# Antibody Fv designs against a Eubacteriales RNA-binding protein

Target, an RNA-binding protein from Eubacteriales (possibly one domain of it; residues unprefixed): MCESNAYLKDGDNEVMLMESVDTIEPYENGLKLMDSFGKQMFIKAKIKNMTLLNHRIILEKLPLDNL

Starting Fv (heavy chain H: and light chain L:, each numbered sequentially): VH: EVQLVESGGGLIQPGGSLRLSCSASEFTLSSYIMTWVRQAPGKGLEWVSIIFKRGSTDYADSVKGRFSISRDDSRNTLYLQMNSLRAEDTAVYYCARVTVSTSTILDSVSYDIWGQGTMVTVSS VL: QSALTQPPSASGSPGQSVTISCTGTRSNYEDKMPISWYQQHPGKAPKLIISENSKRPSGVPARFSGSKSGNRASLTVSGLQTEDEADYYCSSGDVYIMDYVFGTGTKVTVL

Nothing was measured in the laboratory; all structures and effects on binding are model predictions.

## 1. H:D58L + L:I97F

This pair was predicted to weaken binding greatly, and the starting design remained the incumbent. H:D58, in CDR-H2, had formed a salt bridge with K44 while lying close to the like-charged E28. Leucine made no steady contact there. In CDR-L3, L:F97 kept the isoleucine's packing on M41 and added L17 and I43, but CDR-H2 lost contacts with N29, L64 and L67 while gaining one with D65. Losing the salt bridge probably cost more than the added hydrophobic contact returned, although neither substitution was tested alone.

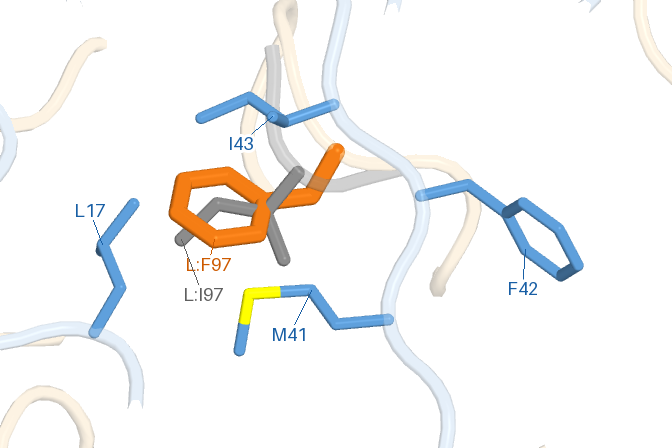
L:I97F beside L17, M41, F42 and I43, with the old side chain gray, the new one orange and target residues blue. These views use one predicted model apiece and draw its polar contacts as dashes; the discussion ignores those that don't recur across predictions.

## 2. H:S56G + H:D58M

With these CDR-H2 substitutions, the design was expected to be a weaker binder and was dropped. H:S56 had hydrogen-bonded to N29 and held L67 through packing and a backbone hydrogen bond; glycine only grazed L67. H:M58 brushed F42 and could not pair with K44, and H:F52 also slipped off K44 and L64. Again a hydrophobic residue at H:58 accompanied a loss, though the missing serine contacts may have contributed.

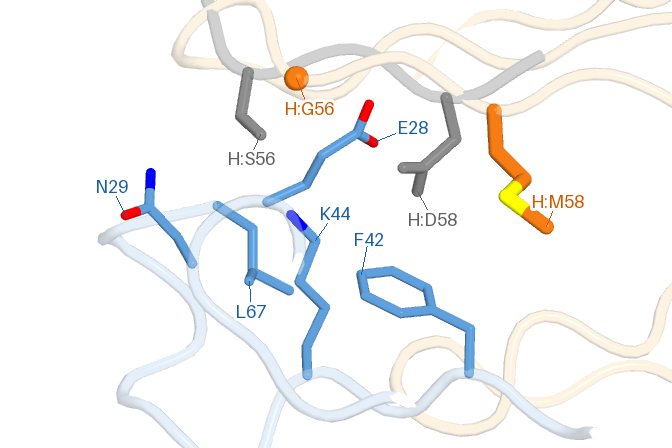
H:S56G + H:D58M with target residues E28, N29, F42, K44 and L67.

## 3. L:Y29W

Tryptophan at this CDR-L1 position was expected neither to help nor to hurt, so the incumbent stayed. L:Y29 had packed on both L17 and M41, whereas the larger ring reached only L17. This hydrophobic patch apparently tolerated a different aromatic side chain without rewarding extra size.

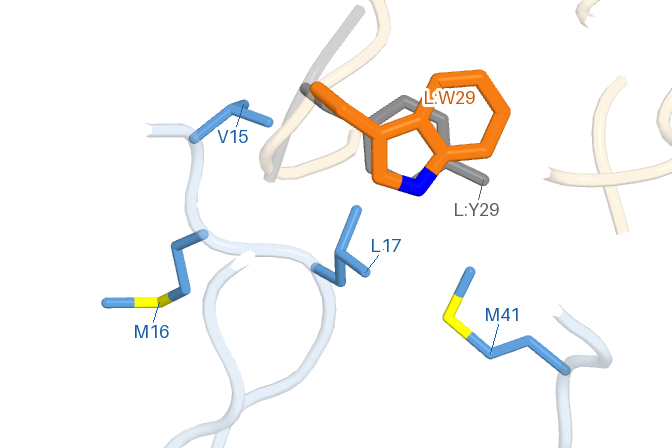
L:Y29W near V15, M16, L17 and M41.

## 4. H:I105V + L:Y29M

Predicted binding was essentially unchanged, and neither substitution was kept. In CDR-H3, H:I105 had lain across K9, D10, N13, E14 and V15, with a backbone hydrogen bond to K61. Valine, also branched and aliphatic, preserved that arrangement except for trading K9 for L8. L:M29 held M41 and released L17, the reverse of the tryptophan in design 3. Both sites seemed to accept some variation among hydrophobic side chains.

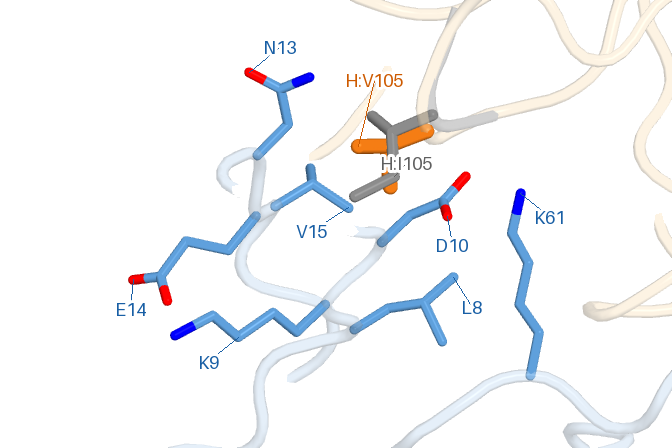
H:I105V against L8, K9, D10, N13, E14, V15 and K61.

## 5. H:R54S + H:S103K

Together these substitutions were predicted to strengthen binding, and the design became the incumbent. H:R54, in CDR-H2, had packed on N66 and L67 and hydrogen-bonded to the backbones of D65 and L67. Serine made only a hydrogen bond to the L67 backbone. Around it, H:S56 gained a hydrogen bond to that backbone, L:V95 reached L67 and L:Y96 packed on L62, while H:F52 left K44 and L64 and H:S56 left N29.

The smaller residue may have let the C-terminal end of the target sequence settle differently. H:103, in CDR-H3, made no steady contact as serine or lysine, but added positive charge near a target that is acidic overall could also have mattered. The credit could not be divided.

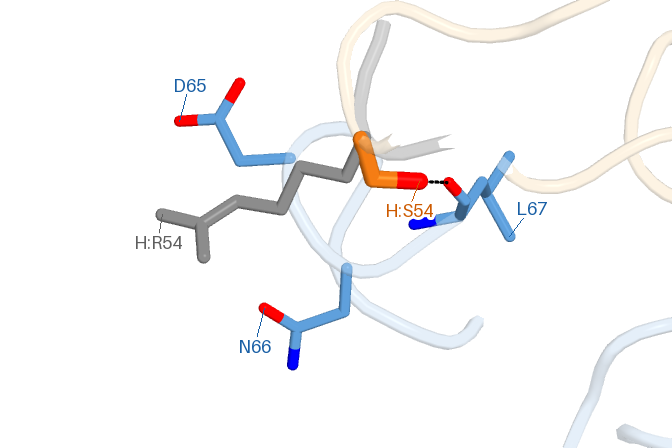
H:R54S next to D65, N66 and L67.

## 6. H:S54R + H:I105W

Restoring the arginine while enlarging H:105 was expected to hurt badly, and design 5 remained the incumbent. H:R54 packed on N66 and L67 without the serine's hydrogen bond, and several neighboring contacts reverted to their starting pattern. H:W105 lost K9 but kept the isoleucine's other contacts, including the backbone bond to K61. The reversal may have undone the previous gain, and the indole may have fitted poorly where valine had been tolerated, but the contacts did not clearly account for so large a loss.

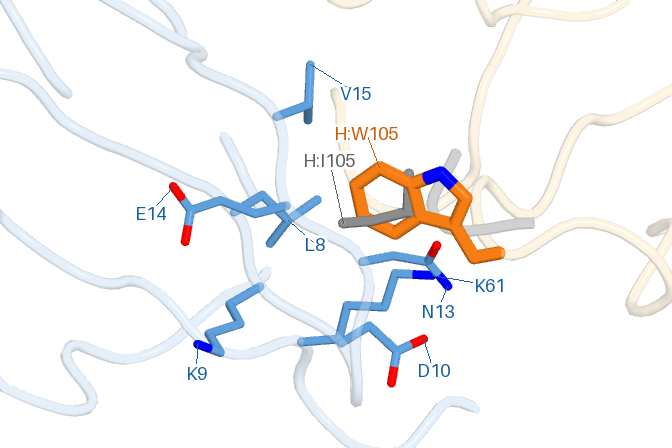
H:I105W with L8, K9, D10, N13, E14, V15 and K61.

## 7. H:F52M

This CDR-H2 substitution left predicted binding about where it was and was not carried forward. Methionine packed on L67 as phenylalanine had, suggesting that a hydrophobic side chain sufficed without a ring. The hydrogen bonds from H:S54 and H:S56 to the L67 backbone disappeared at no evident cost, which made them a doubtful explanation for the gain in design 5.

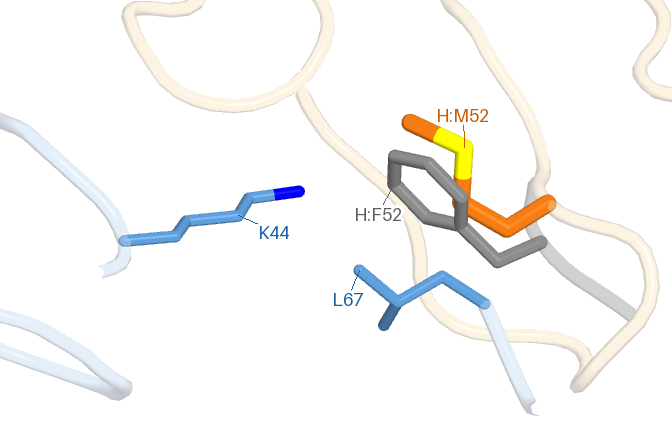
H:F52M near K44 and L67.

## 8. H:D107T + L:Y96K + L:I97R

The resulting design was expected to be a far weaker binder and was discarded. In the incumbent, H:D107 of CDR-H3 had formed a salt bridge with K61. L:Y96 of CDR-L3 had packed on K44, K61, L62 and L67 and hydrogen-bonded to the backbones of K44, L62 and L64, while L:I97 rested on M41 and I43. The variant could not be placed on the target reliably, so its contacts were unknown. Removing an acid and adding positive charges beside target lysines and hydrophobic residues was a plausible cause.

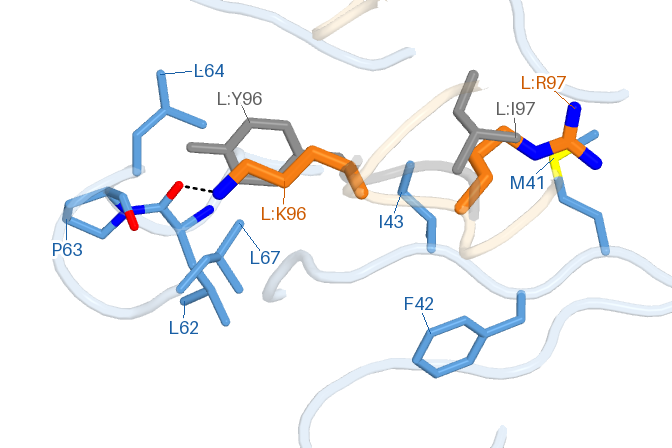
L:Y96K + L:I97R with M41, F42, I43, L62, P63, L64 and L67.

## 9. L:D94A + L:M98K + L:D99I

These CDR-L3 substitutions were predicted to strengthen binding, and all passed into the new incumbent. L:M98 had packed on F42 and K44. Lysine kept the F42 contact and added a salt bridge to E28, a good match for a long aliphatic chain ending in a positive charge. Elsewhere, L:Y29 gained packing on M41 and L:V95 left L67. Neither L:94 nor L:99 touched the target steadily before or after, but removing their negative charges may have eased the approach to an acidic protein. The salt bridge was the most visible explanation, though it was not isolated.

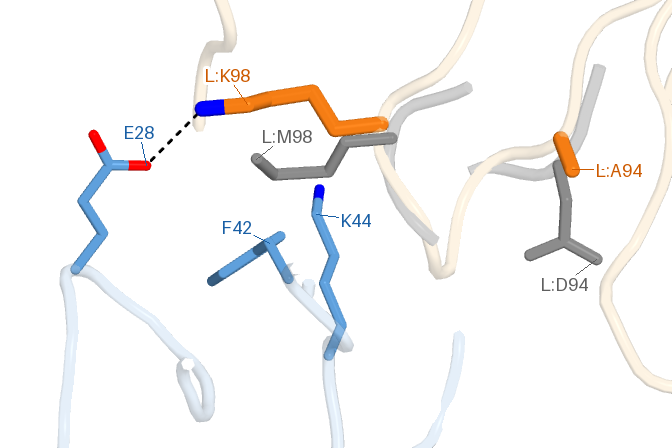
L:M98K + L:D94A with E28, F42 and K44.

## 10. L:K32Y

A tyrosine at this CDR-L1 position was expected to help, and the design replaced the incumbent. L:K32 had made only marginal contact with V15, whereas L:Y32 packed against it. With nothing else substituted, the gain belonged to this position. An aromatic ring probably covered the exposed valine better than a flexible, charged side chain could.

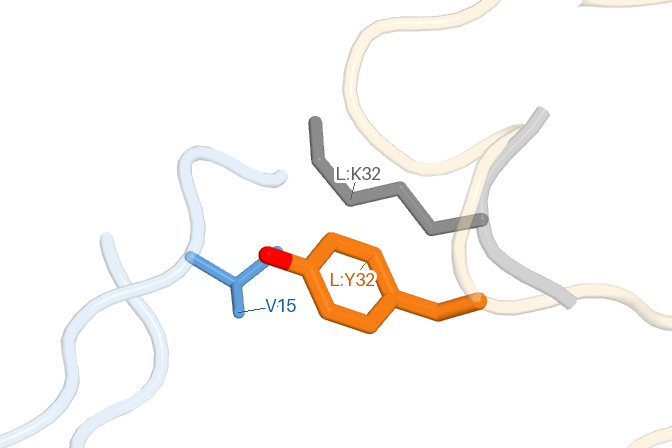
L:K32Y beside V15.

## 11. H:L106Y + L:N28D + L:K98D

This combination was predicted to weaken binding, leaving design 10 in place. In CDR-H3, H:Y106 packed on L8, L17 and I43, where leucine had only skimmed L8 and I43. In CDR-L1, L:D28 exchanged the asparagine's packing on M16 for a salt bridge with K39, and L:Y29 lost L17. L:D98 kept F42 and paired with K44, but now faced E28 with a like charge. The new salt bridges and packing did not add up to a gain, perhaps because attraction to E28 had turned into repulsion.

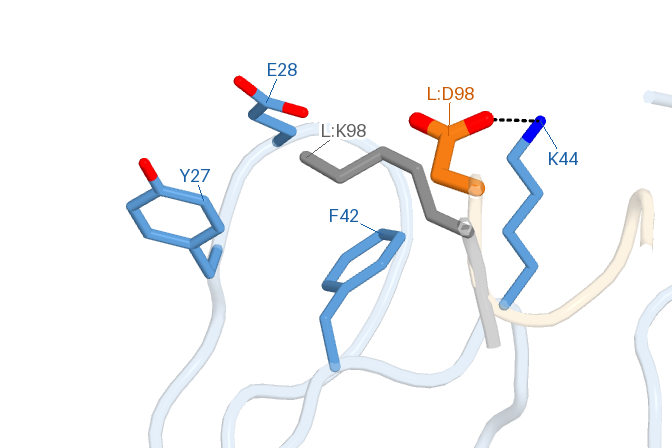
L:K98D among Y27, E28, F42 and K44.

## 12. H:D58L + L:N28D + L:Y32V

A much weaker binder was expected from these substitutions, and none was retained. H:L58 packed on F42 but gave up the K44 salt bridge, and the bridge between L:K98 and E28 vanished too. CDR-L1 loosened: L:D28 and L:V32 hardly reached M16 and V15, and L:Y29 lost L17. Valine was probably too short to stand in for the tyrosine. New contacts elsewhere with L8, Y27 and K44 did not compensate. As in design 1, H:D58L accompanied a large loss without being its proven cause.

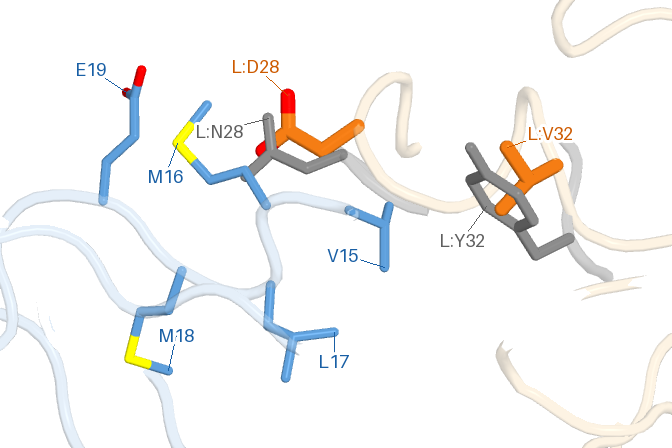
L:N28D + L:Y32V along V15, M16, L17, M18 and E19.

## 13. H:L106I + L:Y96E + L:K98R

The set was expected to hurt, and the incumbent held. L:R98 reproduced the lysine's contacts with E28 and F42, and H:I106 was peripheral, like the leucine. The clearest change was at L:96. Glutamate kept the backbone bond to K44 and the packing on K61 and L64, and added a salt bridge with K61, but lost the tyrosine's packing on K44 and its hydrogen bond to the L62 backbone. This suggested that the ring and hydroxyl were worth more than a complementary charge.

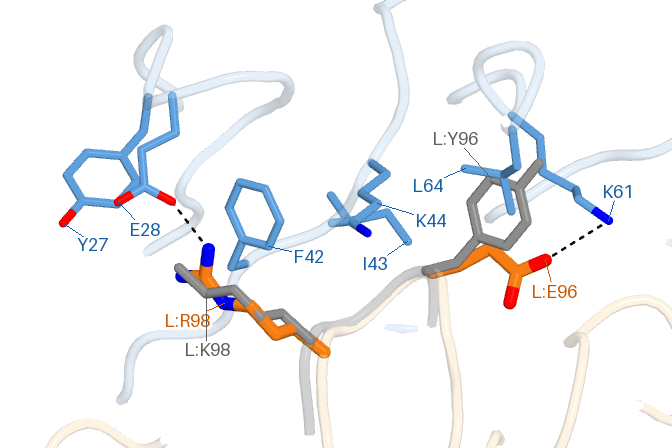
L:Y96E + L:K98R with Y27, E28, F42, I43, K44, K61 and L64.

## 14. H:I33T + H:S54I + L:Y29G

The model predicted these substitutions to weaken binding, so they were set aside. H:I33, in CDR-H1, had packed on L67, and threonine made no steady contact. H:I54 packed on D65, which serine had only brushed. L:G29 abandoned L17 and M41 and merely grazed M16, while L:N28 shifted from M16 to L17 and M18. Tryptophan and methionine at L:29 had each kept part of that patch, so uncovering it, together with losing packing on L67, was a likely source of the loss.

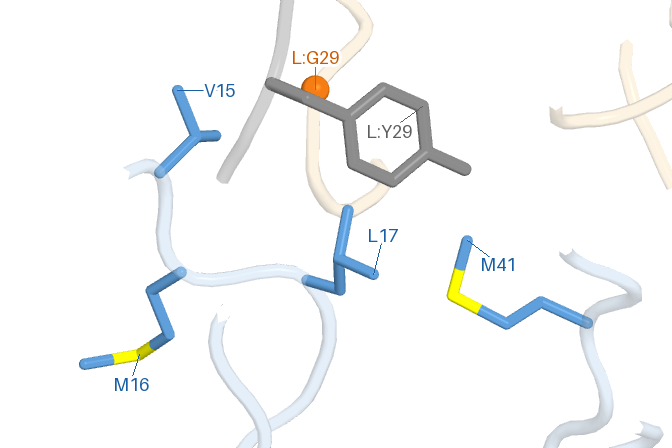
L:Y29G near V15, M16, L17 and M41.

## 15. H:L106P

Proline here was expected to make a weaker binder and was not adopted. It lost the leucine's slight contacts with L8 and I43. More tellingly, the adjacent H:I105 lost its backbone hydrogen bond to K61, and L:K98 left F42, although H:V100 reached L64 and L:I97 reached I43. Proline restricts the backbone and lacks an amide hydrogen, so it probably reshaped CDR-H3.

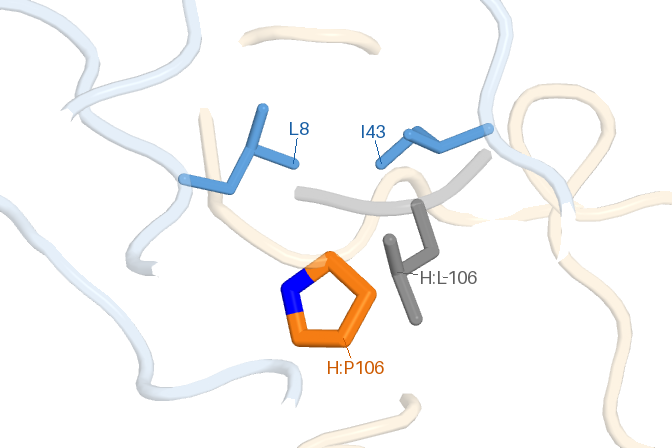
H:L106P beside L8 and I43.

## The final design

Design 10 was the best overall, carrying H:R54S + H:S103K + L:K32Y + L:D94A + L:M98K + L:D99I. It was expected to be a far stronger binder than the starting Fv, and its interface was modelled with confidence.

Final sequence: VH: EVQLVESGGGLIQPGGSLRLSCSASEFTLSSYIMTWVRQAPGKGLEWVSIIFKSGSTDYADSVKGRFSISRDDSRNTLYLQMNSLRAEDTAVYYCARVTVSTKTILDSVSYDIWGQGTMVTVSS VL: QSALTQPPSASGSPGQSVTISCTGTRSNYEDYMPISWYQQHPGKAPKLIISENSKRPSGVPARFSGSKSGNRASLTVSGLQTEDEADYYCSSGAVYIKIYVFGTGTKVTVL

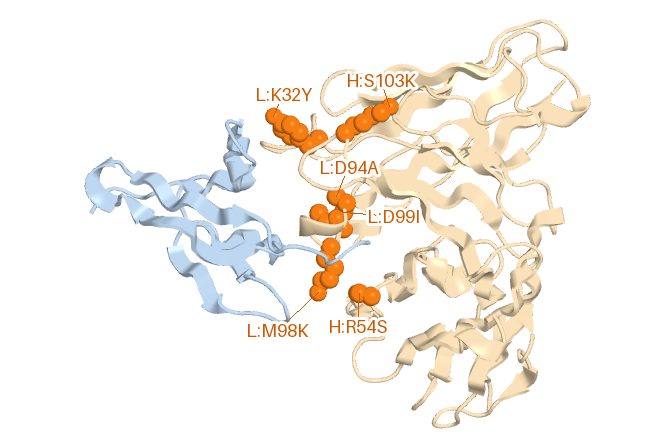
The final complex, with the target pale blue, the binder pale orange and side chains that differ from the start as orange spheres.

## What this target wants

The predictions favored hydrophobic cover for the strand from V15 to L17 and for M41: tyrosine at L:32, the only gain traced to a single substitution, and a sizeable residue at L:29. They also favored a branched aliphatic residue at H:105, over L8 to D10 and V15, with its backbone free to bond to K61. L:Y96 appeared central, linking K44, K61, L62 and L64. Around L67, the best design used hydrophobic residues at H:33 and H:52, a hydrogen bond from H:K53 and a small serine at H:54.

The preferred charge pattern was an acid at H:58 facing K44 and bases at L:98 and framework H:64 facing E28, with neutral residues at L:94 and L:99.

The predictions argued against proline at H:106. On the less certain evidence of combined substitutions, they also disfavored hydrophobic residues at H:58, charges at L:96 or L:97, acids at L:28 or L:98, tryptophan at H:105 and short side chains at L:29 or L:32.